The target was a TatD family hydrolase from Buchnera aphidicola.

Target sequence: MGETGLDYFYQKKNLKDQIKLFYKHIYLSKKINKPLIIHSRNANKDTIKILQSEKSKGCKGILHSFNYDFKTASKFLDMGFYISISGIFTFKNSIELRSVIKKIPLNRILLETDSPYLTPFPYRGKENQPSYVYYIAKYLSNLLKIDLEELSYITSKNFFKLFNLKKNNSIFEDI

Starting minibinder sequence: SRERDSYVRFLLEMFREFGMHGILLLFLLVRLRRKNPGVRNGDDAIREFLKVFPDLSEEEIRRVREFFENAIREINQ

In silico complex, binder last:
């Protein structure tokens, strides 16, 4: 639900159709004032090009399950997008992705499980579930050397900011 | 209050739709456990949660309780 963007991983035969659909979702997102959830795989250059275009000015959103380098992250951050981190960065071979994540401003990071997919360490091979966000959050808190409560607070507030829910910040104080 | 419970419902729907509701529930769970060291399972956690957000539907309560129970199990491992 709600995902849009470019996937050049499997094949590139329908690029024009993907790009057309992406522009349609960008237009709709701006019209109804709802953030995009952007899927981008092996398509960082075209994703950036489209989002930098005049048609995309003022668009907001999330780079879902981010797995690109820091140069790419910087371009999305400069455009005002948030970076969403799934279980991929906990994988044994995700050394470079972890170094990229350490450079991303914490106030622009979101956490997700991408359930039922991309199960985090230590449960590789099992079906993912929403509560496994604990392992993603714990892993990131250790990587960034910050308290788990603080990390979960900041990333939850980031979501509230993106969706323009500032008046509802009192939920963070009620507990 | 009814207004606060309406906000909680809205947030749960927003998080559910985007697959990110878990991090908010995790934050609330971590905070509840720090303020209430006797919270040992999902039933304890939902009981404390409902003191703050009393007007959730039975379906919402069941889903939040299930998340808390699963998360506590993972934390305690």
């Amino acid at each position: 639900m709600g995902e849009t963007g470019l996937d050049y991983f499997y094949q590139k035969k329908n690029l024009k159709d993907q790009i057309k659909l992406f522009y349609k979702h960008i237009y709709l997102s701006k019209k109804i004032n709802k953030p995009l959830i952007i899927h981008s795989r092996n398509a960082n250059k075209d994703t950036i090009k489209i989002l930098q275009s005049e048609k995309s000015k003022g668009c907001k959103g999330i780079l879902h399950s981010f797995n690109y380098d820091f140069k790419t992250a910087s371009k999305f951050l400069d455009m005002g997008f948030y970076i969403s981190i799934s279980g991929i960065f906990t994988f044994k071979n995700s050394i470079e992705l972890r170094s990229v994540i350490k450079k991303i401003p914490l106030n622009r990071i979101l956490l997700e499980t991408d359930s039922p997919y991309l199960t985090p360490f230590p449960y590789r091979g099992k079906e993912n579930q929403p509560s496994y966000v604990y392992y993603i959050a714990k892993y990131l808190s250790n990587l960034l050397k910050i308290d788990l409560e603080e990390l979960s607070y900041i990333t939850s507030k980031n979501f509230f900011k993106l969706f323009n829910l500032k008046k509802n910040n009192s939920i963070f104080e009620d507990i | 209050s009814r207004e606060r419970d309406s906000y909680v419902r809205f947030l749960l729907e927003m998080f559910r739709e985007f697959g990110m509701h878990g991090i908010l529930l995790l934050f609330l769970l971590v905070r509840l456990r720090r303020k209430n060291p006797g919270v040992r399972n999902g039933d304890d956690a939902i009981r404390e949660f409902l003191k703050v957000f009393p007007d959730l539907s039975e379906e919402e309560i069941r889903r939040v309780r299930e998340f808390f129970e699963n998360a506590i199990r993972e934390i305690n491992q």

All structures and effects on binding described here were computed rather than measured, and they may be mistaken.

The first step was L28T, in the binder's second helix, where Leu28 rested against Ile175 at the end of the target chain. The change was predicted to weaken binding, and the starting design remained the running best. The variant could not be placed reliably on the target, so its contacts were unknown. Threonine is smaller, more polar and less suited to a helix than leucine, and any of these differences may have mattered.

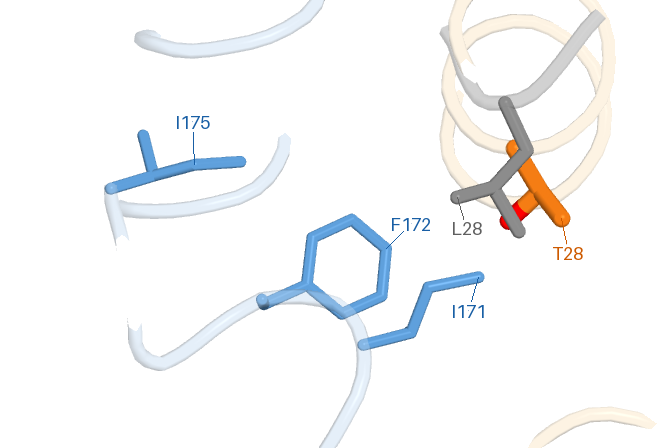
L28T beside target Ile171, Phe172 and Ile175, with the old side chain in gray, the new one in orange and target residues in blue. Only one of the repeated predictions is pictured each time, with dashes for its possible hydrogen bonds; the text goes by what most predictions agree on, which may be fewer bonds.

Next came R31L, a turn further along the same helix. Binder Arg31 formed a salt bridge with target Glu149, lay against target Ile175 and hydrogen-bonded to that residue's backbone. Affinity was expected to fall sharply, and the arginine stayed. No dependable model of the complex emerged, but leucine's side chain can form neither a salt bridge nor a hydrogen bond, so the loss of these polar links was a plausible cause.

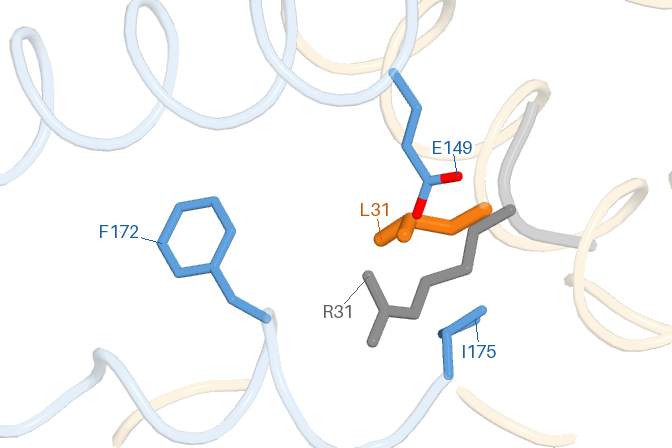
R31L, with the variant overlaid on the earlier design's pose, near target Glu149, Phe172 and Ile175.

V30L altered the neighboring binder position, where Val30 touched target Glu149. This change was predicted to strengthen binding greatly, and the variant became the running best. Leu30 kept the contact with Glu149 and also reached target Leu148. The longer side chain probably covered nonpolar surface that valine could not, and leucine's greater preference for helices may have helped too.

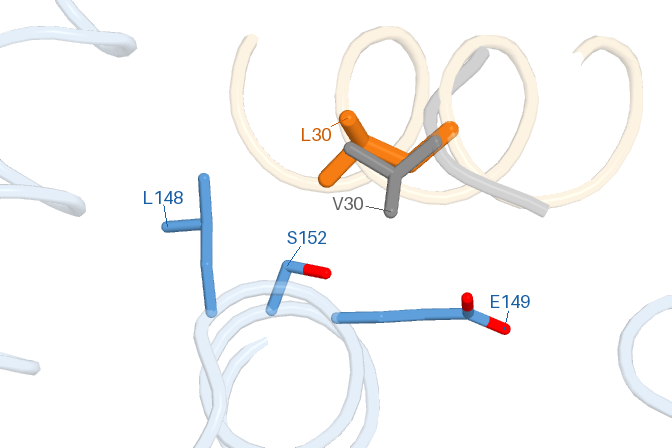
V30L with target Leu148, Glu149 and Ser152.

The following step combined two changes, F15E/L24F. In the running best, Phe15 in the binder's first helix leaned on target Pro130. Leu24, in the second helix, sat against target Ser156, Phe160 and Phe172, with a hydrogen bond from its backbone to Ser156. The pair was expected to enhance affinity, and both changes were carried forward.

Glu15 still touched Pro130, while Phe24 kept the leucine's contacts and added target Ile171. Binder Arg4 and Tyr7 also gained contact with Ile171. A larger aromatic side chain may have filled this hydrophobic patch more fully, but neither change was tried alone, so the gain could not be assigned to either.

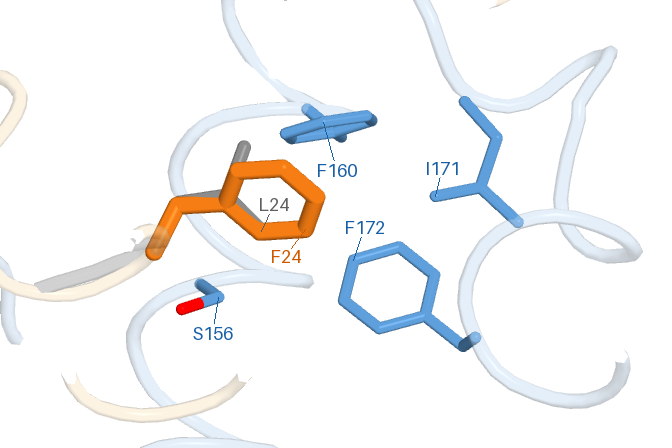
L24F among target Ser156, Phe160, Ile171 and Phe172.

S6E placed a negative charge in the binder's first helix, at a serine with no lasting target contact. Predicted binding was essentially unchanged, and the variant was set aside. Glu6 did not engage the target either. Elsewhere, binder Arg4 settled against target Asp174, and the backbone of binder Ile23 lost a hydrogen bond to target Ser156. Position 6 probably lay too far from the interface to matter.

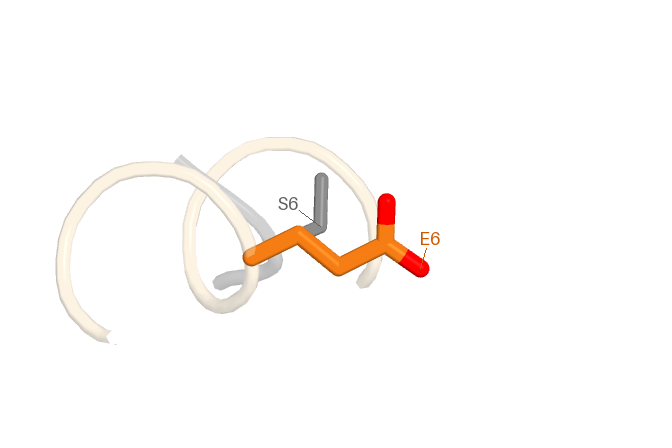
S6E, with no target residue near enough to be drawn.

With Y7R, the step moved one residue along, to a binder tyrosine that contacted target Leu165 and Ile171. The change was expected to leave affinity about where it was, so Tyr7 was retained. Arg7 touched both residues as well as target Asn168. Binder His21 also met target Phe159, while the backbone bond from binder Ile23 to target Ser156 disappeared. The long hydrocarbon portion of arginine may have stood in for the ring.

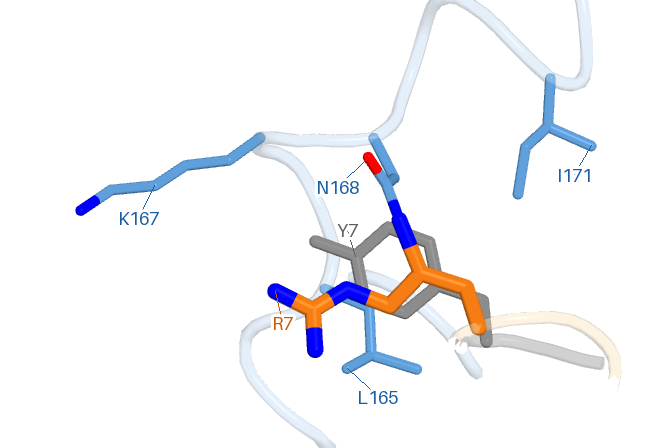
Y7R alongside target Leu165, Lys167, Asn168 and Ile171.

E3P/I23S changed two quite different binder sites. Glu3, near the start of the first helix, had no persistent target partner, whereas Ile23, in the second helix, nestled against target Leu111, Val133 and Ser152 and made its backbone bond to Ser156. Together the changes were predicted neither to strengthen nor to weaken binding appreciably, and they were not kept.

Pro3 stayed clear of the target. Ser23 gave up Leu111 and Val133 but hydrogen-bonded to target Thr155, Ser156 and the backbone of Ser152. The backbone of binder Gly19 also gained bonds to target Thr113 and Asp114. The new polar contacts may have offset the lost hydrophobic ones.

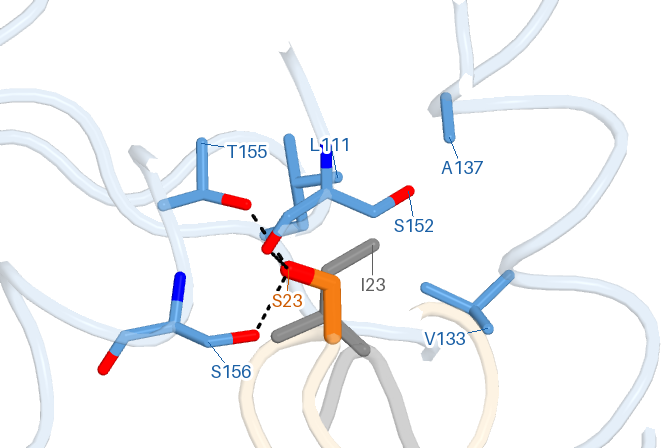
I23S surrounded by target Leu111, Val133, Ala137, Ser152, Thr155 and Ser156.

R4N/E74P replaced a charged residue near each end of the binder. Arg4 touched target Ile171 and formed a salt bridge with Asp174. Glu74, in the fourth helix, lay against target Tyr123, Tyr132, Tyr134 and Tyr135, hydrogen-bonding to Tyr123 and Tyr135. Expected affinity hardly moved, and the running best stood. Asn4 retained only Ile171, and Pro74 only Tyr134 and Tyr135. The lost polar links may have been worth little because water competes for such groups, and a proline so near the chain's end would have had little helix to disrupt.

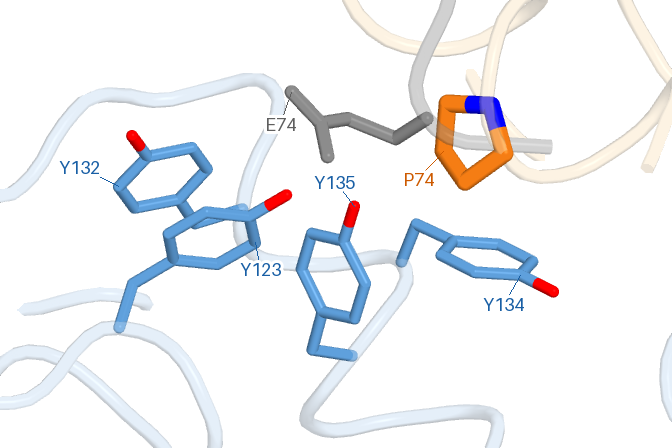
E74P facing target Tyr123, Tyr132, Tyr134 and Tyr135.

S6E/E74A returned to binder Ser6, which lacked a target partner, and Glu74, which lay against the tyrosine cluster. The prediction was for much the same binding, and neither change was adopted. Glu6 remained out of contact, while Ala74 touched target Tyr134 and Tyr135 without hydrogen bonds. This again suggested that the bonds made by Glu74 contributed little overall.

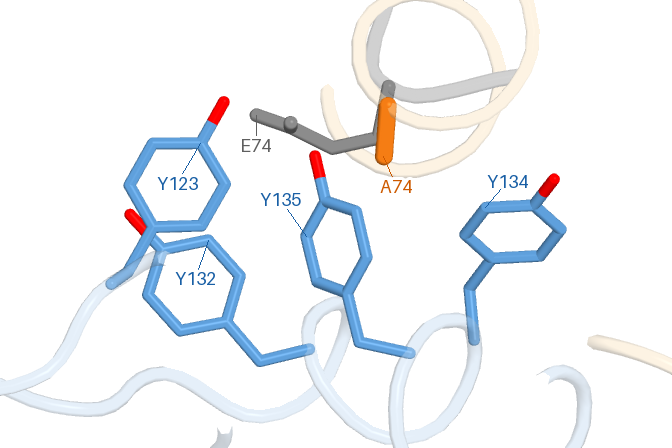
E74A next to target Tyr123, Tyr132, Tyr134 and Tyr135.

In F24R, arginine replaced the binder phenylalanine that contacted target Ser156, Phe160, Ile171 and Phe172. The change was predicted to weaken binding severely, so Phe24 stayed. Arg24 hydrogen-bonded to Ser156 and still met both target phenylalanines, but no longer reached Ile171. Losses spread to other binder residues: Arg4 lost its salt bridge to target Asp174, Tyr7 its contact with Ile171, and Ile23 its backbone bond to Ser156. Burying a charge among nonpolar side chains was probably costly, and seemed to unsettle the surrounding interface.

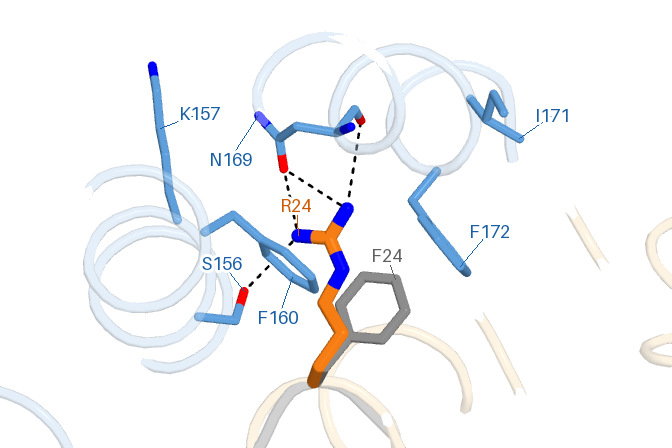
F24R amid target Ser156, Lys157, Phe160, Asn169, Ile171 and Phe172.

H21G removed a side chain from the loop between the binder's first two helices, where His21 had no consistent contact with the target. It was expected to enhance affinity and joined the running best. Gly21 had no regular target partner either, so the contacts did not explain the gain. One possibility was that glycine, which allows backbone angles that other residues disfavor, eased the turn between the helices.

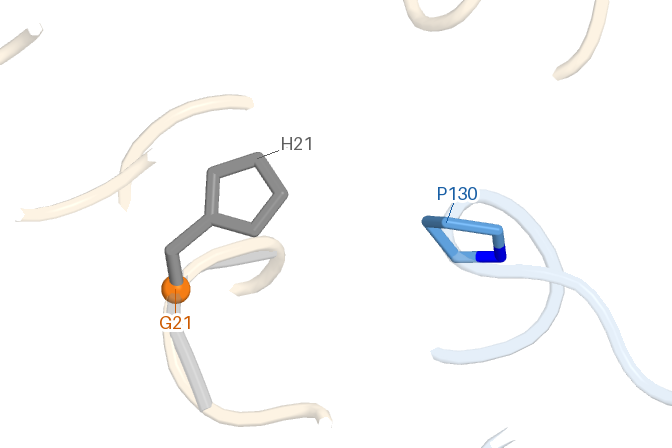
H21G near target Pro130.

The next step, F18E, concerned the end of the binder's first helix, where Phe18 rested on target Gly2, Glu3 and Ile37. Little difference in binding was predicted, and phenylalanine was kept. Glu18 held on to Ile37 but brought its negative charge close to target Glu3, and binder Val52 lost touch with target Ile175. These contacts looked less favorable and did not account for the neutral result.

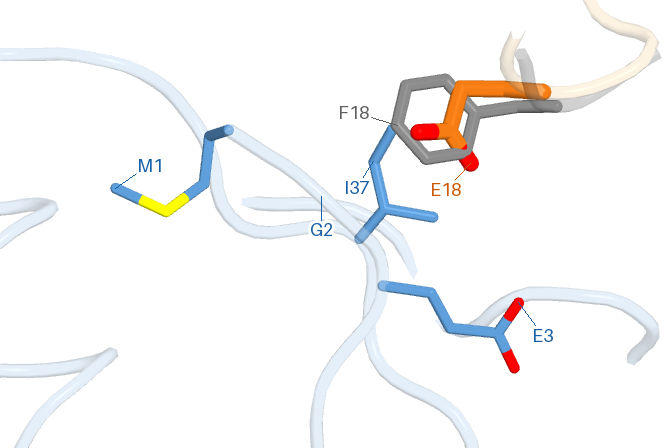
F18E with target Met1, Gly2, Glu3 and Ile37.

I23T/E74L revisited binder Ile23, which met target Leu111, Val133 and Ser152, and binder Glu74 at the target's tyrosines. Affinity was expected to stay roughly level, leaving the running best as it was. Thr23 shifted its contacts to target Thr155 and Ser156, gaining a hydrogen bond to Thr155, while binder Leu26 parted from target Val133. Leu74 lost the glutamate's hydrogen bonds but covered the same tyrosines and target Ser131. Both sites appeared able to trade polar and nonpolar contacts, although opposing effects of the two changes could not be excluded.

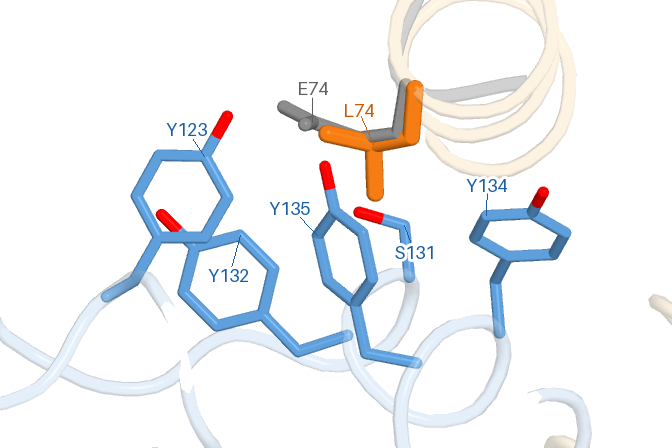
E74L against target Tyr123, Ser131, Tyr132, Tyr134 and Tyr135.

K35F/N70S involved the binder's second and fourth helices. Lys35 lay along target Ile175 and hydrogen-bonded to its backbone, and Asn70 hydrogen-bonded to target Gln129. The pair had no clear effect on predicted binding and was not carried forward. Phe35 only grazed Ile175, whereas Ser70 bonded to both Gln129 and target Ser131. Binder Ile23 lost its backbone bond to target Ser156, and binder Arg31 no longer lay closely against target Glu149. The gain at one site may have balanced these losses, or all of them may have been minor.

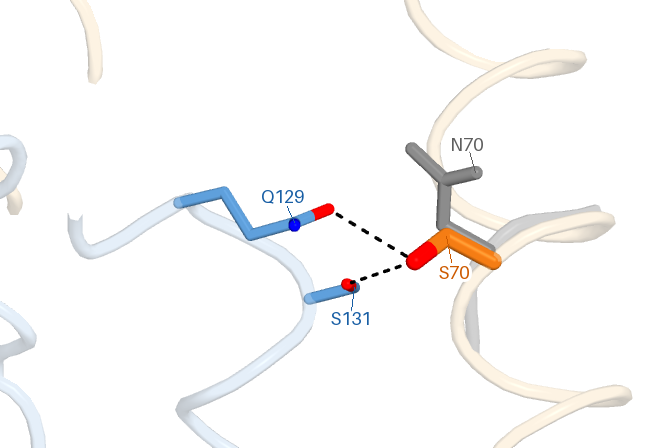
N70S beside target Gln129 and Ser131.

S6E was then applied to the running best containing Gly21, in which binder Ser6 still had no stable target contact. Once more, expected affinity was about the same, and serine was retained. Glu6 found no partner, consistent with a position outside the interface.

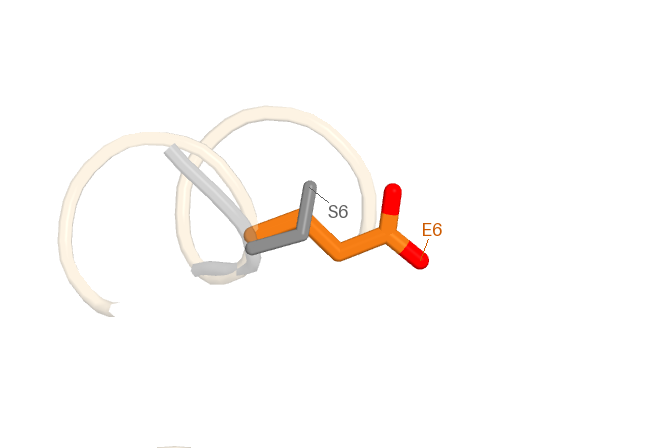
S6E, with no target residue within drawing range.

The best design overall carried F15E/H21G/L24F/V30L and was predicted to bind far more strongly than the start, with a confidently modelled interface.

Final sequence: SRERDSYVRFLLEMEREFGMGGIFLLFLLLRLRRKNPGVRNGDDAIREFLKVFPDLSEEEIRRVREFFENAIREINQ

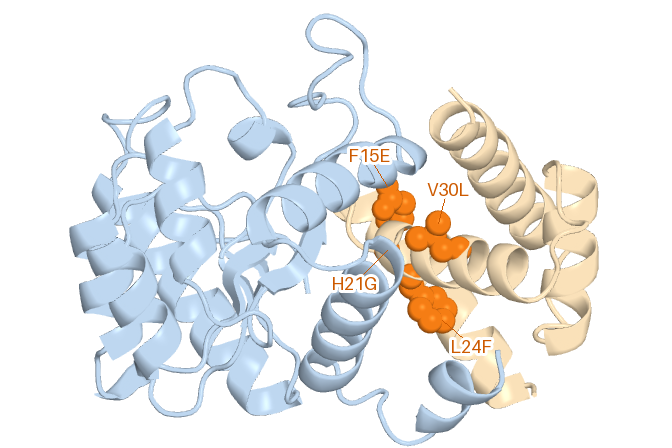
The whole final complex, with the target in pale blue, the binder in pale orange and the side chains that differ from the start as orange spheres.

For this target, the predictions favored a binder whose second helix combined hydrophobic bulk with a charged anchor. They preferred leucine to valine at position 30, reaching target Leu148, and leucine to threonine at position 28, against target Ile175. They also favored a large nonpolar residue at position 24, among target Phe160, Ile171 and Phe172, and arginine at position 31, paired with target Glu149. Phe24 improved on leucine in a step that also introduced Glu15, so the two were best supported as a pair. Glycine was favored at loop position 21. Binder Phe10, Leu11, Met14, Met20 and Phe27 supplied further nonpolar contacts in the model, but were never varied.

The changes to avoid were a positive charge at binder position 24, a small polar residue at 28 and a nonpolar replacement for Arg31. Binder positions 3, 4, 6, 7, 18, 23, 35, 70 and 74 tolerated the substitutions tried, many of them only in pairs, without a predicted gain in affinity.